Engineer: The target is a polymer-forming cytoskeletal protein from Pseudomonadota.

Target sequence: MLGNRSKTNPVATPAETTSLIAGGTQIRGDVTFNGRLHVDGSVEGALLGEGDNAVLTLSNSARIKGEITAPHVVINGEVNGDVTATQRLELAAGARVEGNVYYKVMEMSAGAQINGKIVHRAEPPRQLAAPGGAGEGADEFALSGAAST

Starting minibinder: RRKRRLERLIFDSDDDGYDYIELIFEDGSEEIFYLTPADDEDYINIEDEGDRVYTVPFSNFFNFFTERFEFPENSASIKQLFEDFWESRRRRR

Computed backbone of the complex, before any changes:
Amino acid sequence: MLGNRSKTNPVATPAETTSLIAGGTQIRGDVTFNGRLHVDGSVEGALLGEGDNAVLTLSNSARIKGEITAPHVVINGEVNGDVTATQRLELAAGARVEGNVYYKVMEMSAGAQINGKIVHRAEPPRQLAAPGGAGEGADEFALSGAAST
Amino acid sequence: RRKRRLERLIFDSDDDGYDYIELIFEDGSEEIFYLTPADDEDYINIEDEGDRVYTVPFSNFFNFFTERFEFPENSASIKQLFEDFWESRRRRR
Repeated sequence: MLGNRSKTNPVATPAETTSLIAGGTQIRGDVTFNGRLHVDGSVEGALLGEGDNAVLTLSNSARIKGEITAPHVVINGEVNGDVTATQRLELAAGARVEGNVYYKVMEMSAGAQINGKIVHRAEPPRQLAAPGGAGEGADEFALSGAAST
Repeated sequence: RRKRRLERLIFDSDDDGYDYIELIFEDGSEEIFYLTPADDEDYINIEDEGDRVYTVPFSNFFNFFTERFEFPENSASIKQLFEDFWESRRRRR
């Protein structure tokens, strides 16, 4: 029992895990993370942020070829692939995306460039377990199965 | 000319599900506009912070803002954001 350290709890704040892909680093393969991931280098593969608090930050020098899925995504570099930000997407002025962008909350700076669809996510593209009309009523089986009700 | 120049914007929804746009300008000022369905489905209501309501056709949705504020030349993706937001809202019918 070390009461004198007291209840200082710095670990709870800093997203517990912070990872850096430094400039000059190139990764070929999928990257899964659950804290903060900051990218200055290049990734060819999927970037998957797991957990409600995952944050992907792509700096001006970042180059991604592949899909991005995370709750919080901040882009100031280049992405060639689709981006899904399930909670918040921030596109800085240097952001360049070749692909579709899916967002719930969008913050976009003048100068950001997207070549693809920009789609507000009222209904996630993942297959929800909820059948019929849930959310925006976009349940696939309720529309196709001719649900009896 | 005396229009404030846009730095960035935020599209979000409040706790009651009302959509809004927050414009953030290069001088640090902000404007908030609430977006609600109009009676005519080809129109959208835009409410400013002074509770004035403007009912505009969706084809003029982006122009409502460019007539009042300066949008930099490189705002084509911002324009697309406005257009795609309207399309998403139509699906809520």

Analyst: All structures and binding effects here are computed, and it would take experiments to confirm them.

Engineer: What does E7K+N74F do to the starting binder?

Analyst: It gives a far poorer predicted binder. Position 7, in the binder's first strand, keeps its backbone hydrogen bond to target A110 despite the charge reversal. Loop residue N74 rested against target G111, whereas the bulkier F74 lies on M108, S109 and A110. The pose shifts, and binder D84 loses its hydrogen bond to the target's I118 backbone. The ring may disturb the fit, but this step cannot separate the mutations.

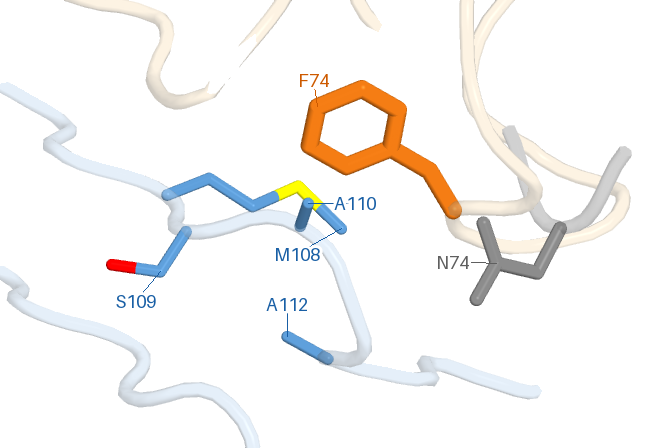
N74F near target M108, S109, A110 and A112, with the old side chain gray, the new one orange and target residues blue. Throughout, dashed lines are the polar contacts of just the one model drawn; the discussion ignores those that don't recur across predictions.

Engineer: What about I78F, in the second helix?

Analyst: Predicted binding is about the same. I78 lies against target M108 and A110, and phenylalanine keeps those neighbors while reaching S109. Binder S77 loses touch with target Q113. The site seems to accept a larger hydrophobic group without rewarding it, so the starting design remains the baseline.

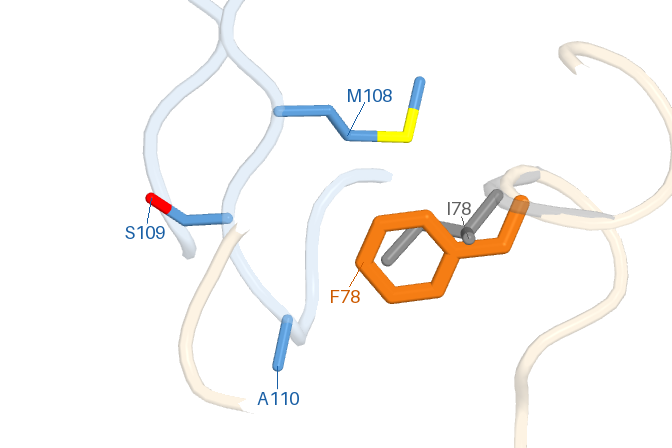
I78F beside target M108, S109 and A110.

Engineer: And R8Y+L9R, in the first strand?

Analyst: That is expected to be a much weaker binder. In the baseline, R8 forms a salt bridge with target E107 and also touches S109, while L9 pairs its backbone with target M108. The variant cannot be placed reliably, so its contacts are unknown. Removing the charge pair and replacing a hydrophobic residue with arginine could both contribute.

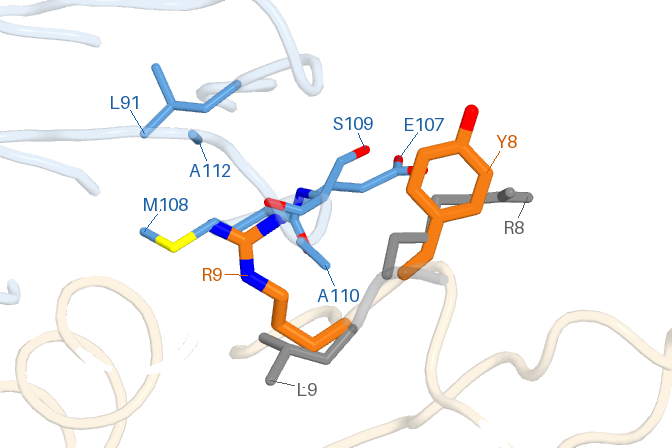
R8Y+L9R overlaid on the baseline pose, with target L91, E107, M108, S109, A110 and A112.

Engineer: How does N74D fare?

Analyst: It is an equally good predicted binder, or nearly so. Aspartate, close to asparagine in shape, stays against target G111 and adds a backbone hydrogen bond to it. Binder S77 also gains a bond to the target's A112 backbone. These additions bring no clear benefit, and N74 stays.

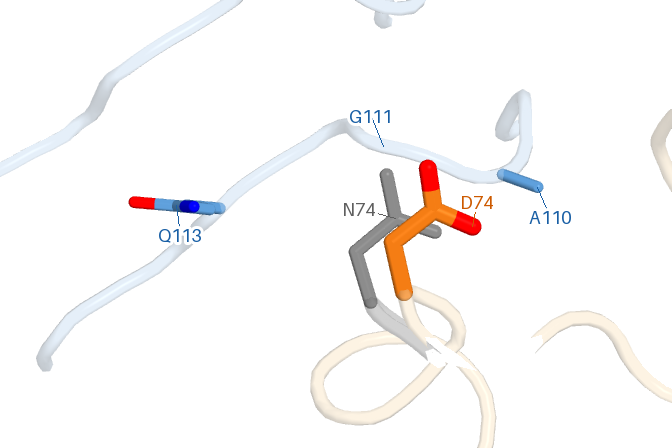
N74D with target A110, G111 and Q113.

Engineer: What happens with R91M?

Analyst: The prediction hardly moves. This position, near the end of the second helix, has no lasting contact with the target as either arginine or methionine, which probably explains the indifference.

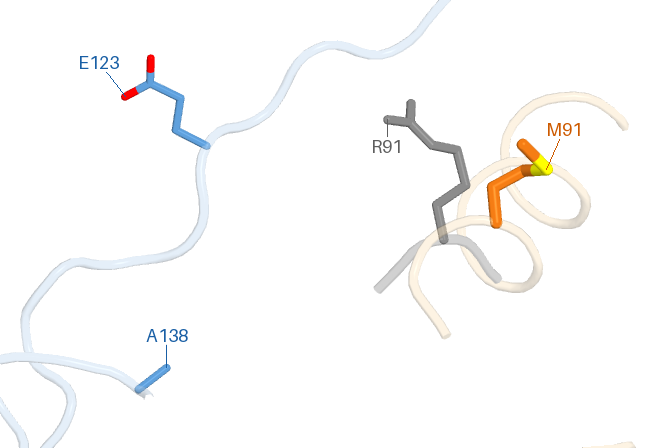
R91M with target E123 and A138.

Engineer: Suppose the mutation is E7G.

Analyst: Expected binding is essentially unchanged. The hydrogen bond to target A110 uses the main chain, so glycine makes it too. The glutamate side chain appears dispensable, though there is no gain to carry forward.

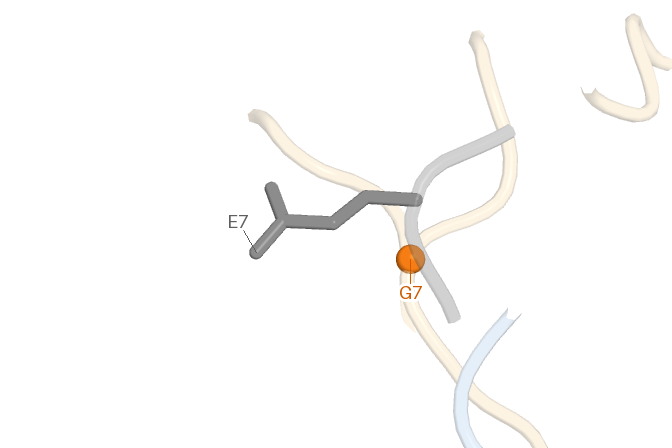
E7G on the binder, with no target residue near enough to draw.

Engineer: And L6P, in the loop just before that strand?

Analyst: It is a poorer predicted binder. Leucine and proline both only graze target A110, but the pose changes. Binder D84 loses its bond to the target's I118 backbone, while F85 and S88 reach target H120 and F11 meets M106. Proline restricts the main chain, which may alter how the adjoining strand sits.

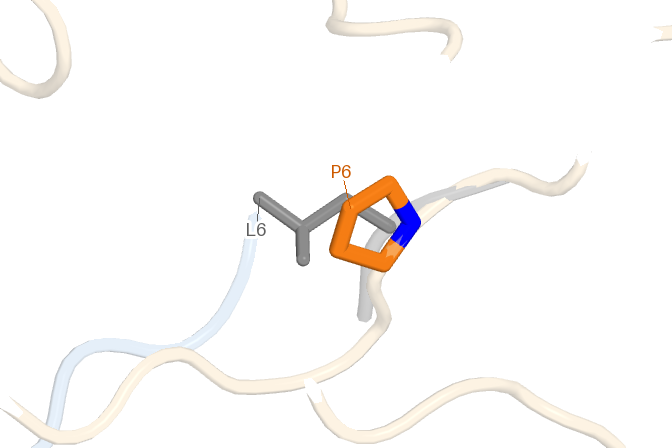
L6P on the binder, with no target residue in drawing range.

Engineer: What does I78V do?

Analyst: It leaves predicted binding roughly level. The shorter valine still touches target M108 but no longer reaches A110. Taken with I78F, this suggests that the position tolerates hydrophobic side chains of different sizes. I78 is retained.

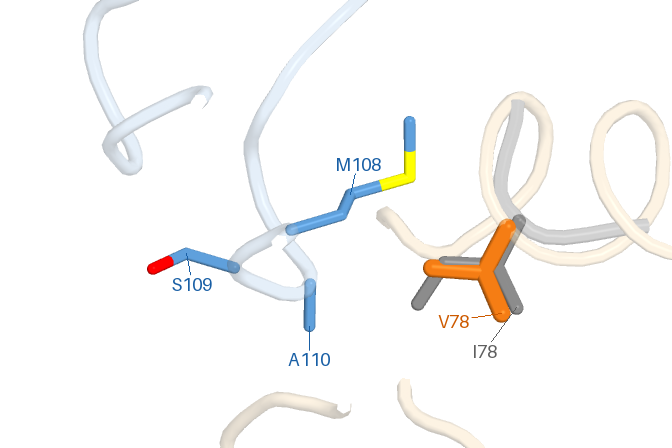
I78V next to target M108, S109 and A110.

Engineer: How about R8V?

Analyst: This one is expected to be a weaker binder. Valine still touches target E107, but it cannot form the salt bridge and loses S109. The binder shifts, its second helix gaining contacts with target H120 while giving up I78's contact with A110 and D84's bond to I118. As a single mutation, it shows that arginine matters here, probably through its charge and reach.

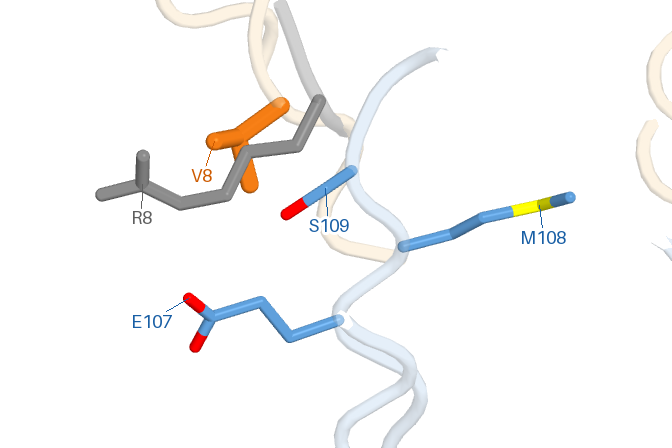
R8V with target E107, M108 and S109.

Engineer: What comes of L9R+Q80R?

Analyst: A much poorer predicted binder. R9 keeps the backbone bond to target M108 and also leans on that residue. In the helix, Q80 bonded to the target's G116 backbone and lay against I118, whereas R80 merely brushes K117. The pose shifts, and binder S77 loses target Q113 and I114. Positive charge beside hydrophobic M108 or beside K117 could be unfavorable, but neither mutation is tested alone.

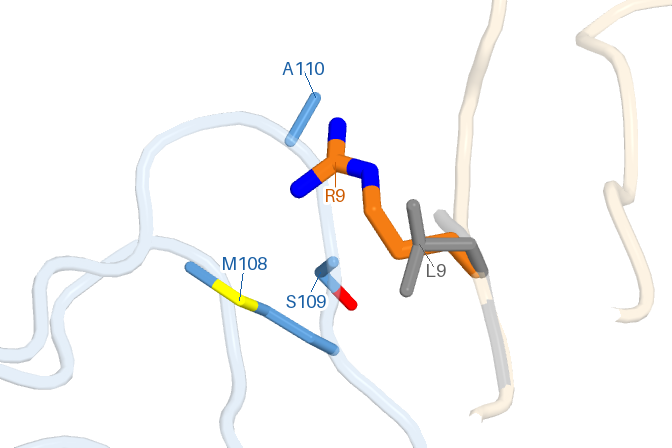
L9R beside target M108, S109 and A110.

Engineer: And R8A+Q80K?

Analyst: The expectation is a far weaker binder. A8 touches target S109 but loses E107 and the salt bridge. K80 stays against target I118, with its hydrogen bond moving from the backbone of G116 to that of I114. Binder L81 loses I118, and D84 trades its bond there for bonds to Y103 and H120. The missing arginine fits the R8V result, though lysine may add a cost.

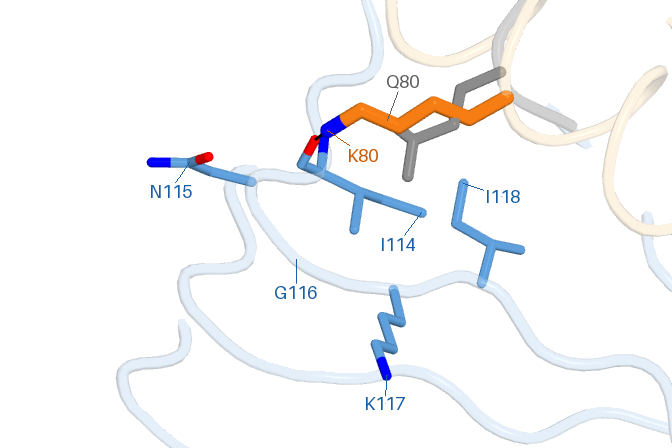
Q80K with target I114, N115, G116, K117 and I118.

Engineer: What about Q80E?

Analyst: It is neither a better nor a poorer predicted binder to any clear degree. Glutamate keeps the contact with target I118 but lacks the amide that can donate a hydrogen bond to the G116 backbone. That bond therefore looks expendable, at least with a side chain of similar shape. The baseline keeps Q80.

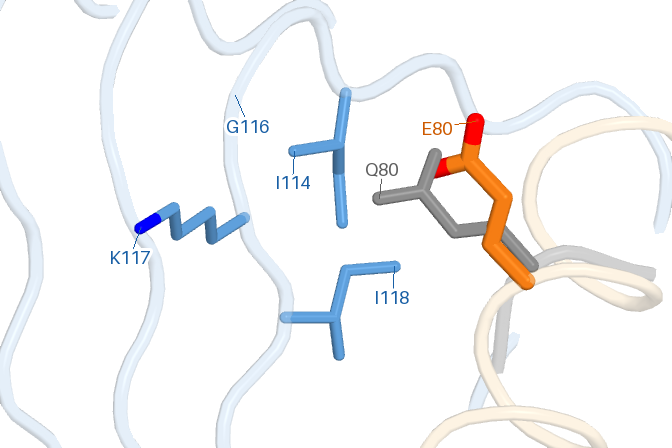
Q80E with target I114, G116, K117 and I118.

Engineer: How does the loop mutation P72L turn out?

Analyst: It makes a poorer predicted binder. P72 sits against target A110, while leucine finds no stable contact. New contacts from binder L9 to target M108 and from N74 to Q113 do not make up the difference. Proline's rigidity may help hold this loop against the target.

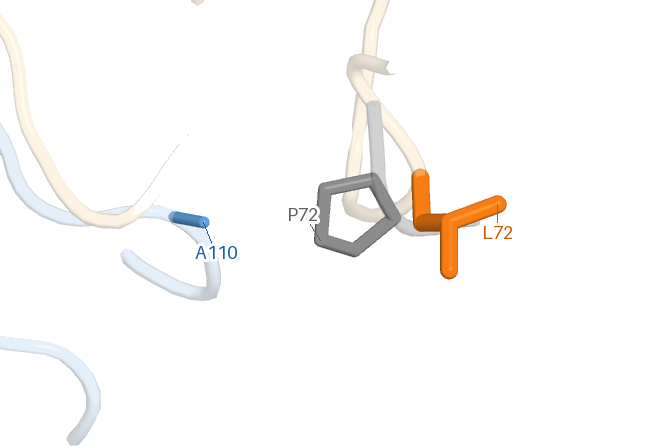
P72L near target A110.

Engineer: What is the result for R8G+N74T?

Analyst: It is expected to be a much weaker binder. Glycine removes the side chain that paired with target E107 and makes the strand more flexible, while threonine puts a branched residue where N74 met target G111. No dependable binding arrangement emerges, so the new contacts are unknown and the cost cannot be divided.

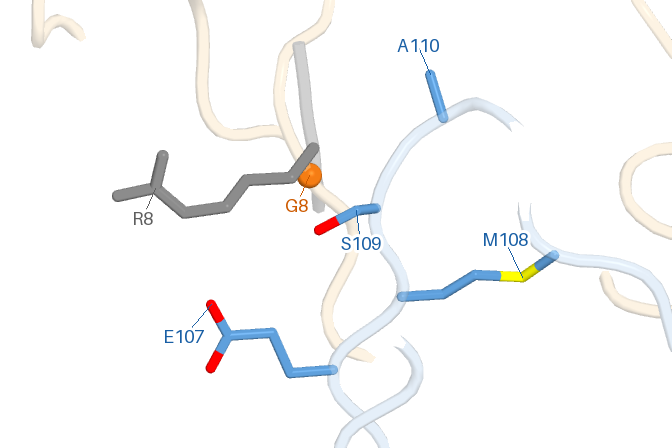
R8G with target E107, M108, S109 and A110.

Engineer: And for R8Q+I78L?

Analyst: That pair is a far poorer predicted binder. Its position on the target is too uncertain to read contacts from. Glutamine is long and polar but has no charge to pair with target E107. Since position 78, against target M108, tolerated phenylalanine and valine, losing R8 is the likelier cause, although leucine is not tested separately.

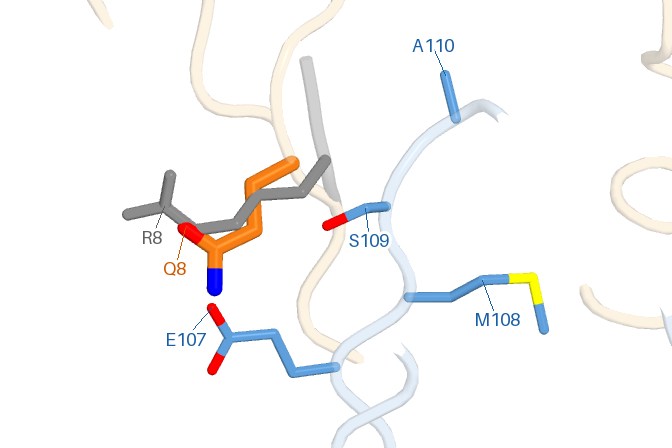
R8Q overlaid on the baseline pose, with target E107, M108, S109 and A110.

Engineer: What does F85Y do, in the second helix?

Analyst: It yields a better predicted binder and becomes the baseline. F85 only skims target Y103, and Y85 has no consistent target contact, so the contacts do not explain the gain. The added hydroxyl might suit a partly exposed position, but that is conjecture.

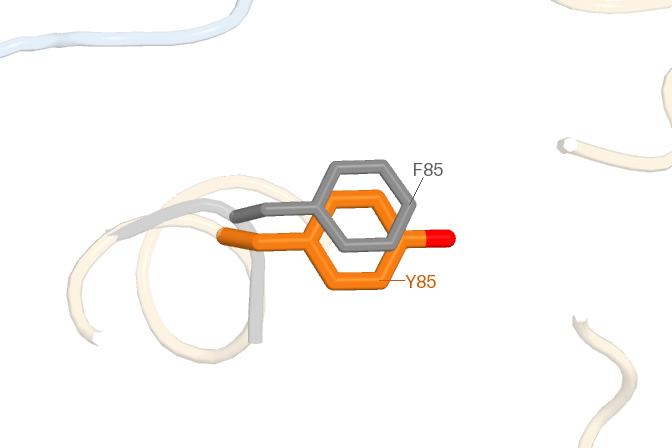
F85Y on the binder, with no target residue close enough to show.

Engineer: With Y85 in place, what about N74D+S77D?

Analyst: This is expected to be a far weaker binder. In the current baseline, N74 has a backbone hydrogen bond with target G111, but D74 makes no lasting contact. D77 keeps serine's bond to the target's I114 backbone and adds contact with Q113, and the pose shifts. N74D alone was neutral on the earlier baseline, so the cost may come from D77 or from repulsion between the neighboring aspartates. Neither is kept.

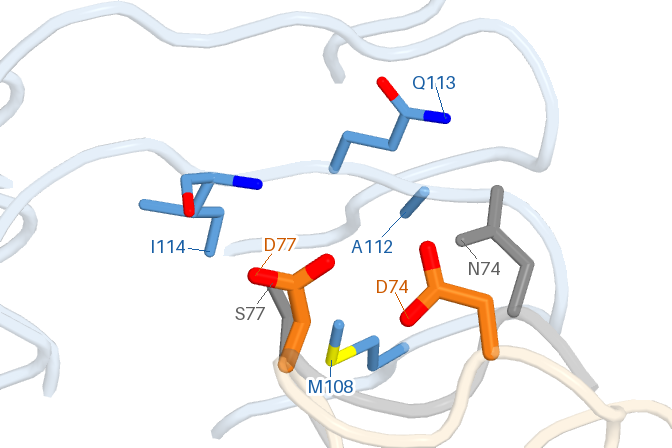
N74D+S77D with target M108, A112, Q113 and I114.

Engineer: And L9V+F11I, on the same baseline?

Analyst: The result is a better predicted binder, and both mutations are kept. The backbone bonds persist, from binder position 9 to target M108 and from 11 to M106, and I11 adds contact with target Y103. Valine and isoleucine branch close to the backbone and favor strand geometry, so they may steady the pairing. Their separate contributions are unknown.

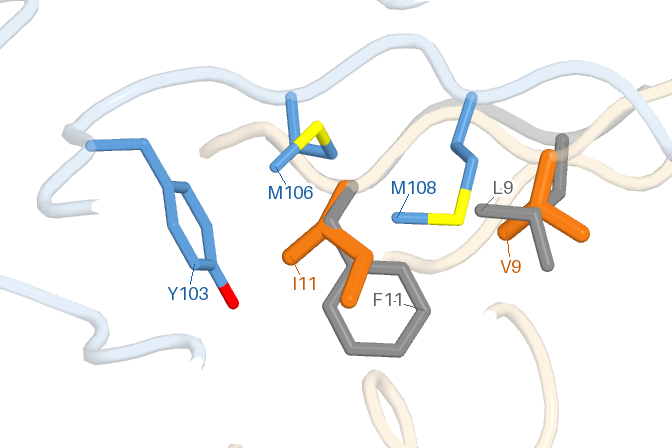
L9V+F11I with target Y103, M106 and M108.

Engineer: Which design is best overall?

Analyst: The one carrying L9V+F11I+F85Y, a far better predicted binder than the start, with a confidently modelled interface.

Final sequence: RRKRRLERVIIDSDDDGYDYIELIFEDGSEEIFYLTPADDEDYINIEDEGDRVYTVPFSNFFNFFTERFEFPENSASIKQLFEDYWESRRRRR

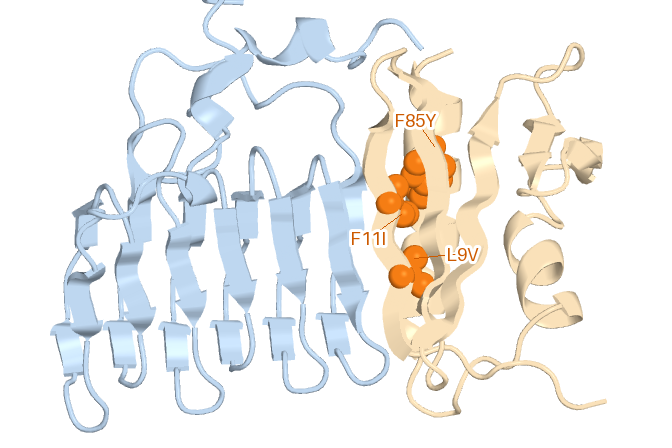
The whole final complex, with the target pale blue, the binder pale orange and side chains that differ from the start as orange spheres.

Engineer: So what does this target want from a binder?

Analyst: The predictions favor a strand that pairs with the target's own, through backbone bonds from binder positions 7, 9 and 11 to target A110, M108 and M106. Position 7 can do without a side chain, while 9 and 11 do best as valine and isoleucine together. Position 8 calls for arginine opposite target E107, since every variant lacking it is a poorer predicted binder.

Alongside the strand, the favored designs keep P72 against target A110 and asparagine at 74 by G111, with aspartate tolerated there on its own. In the helix, small, polar S77 bonds to the target's A112 and I114 backbone, and position 78 offers a hydrophobic side chain to M108. Glutamine or glutamate at 80 lies against target I118. L81, never varied, covers target Y103, M106, M108 and I118, and D84, also unvaried, bonds to the I118 backbone. Tyrosine is preferred at 85, and in the final design it joins S88 and R92 at target H120.

The predictions argue against replacing R8, putting proline at 6, swapping P72 for leucine, or placing aspartates at both 74 and 77. Arginine at 9, a positive residue at 80 and phenylalanine at 74 are also suspect, though each appears only alongside another mutation.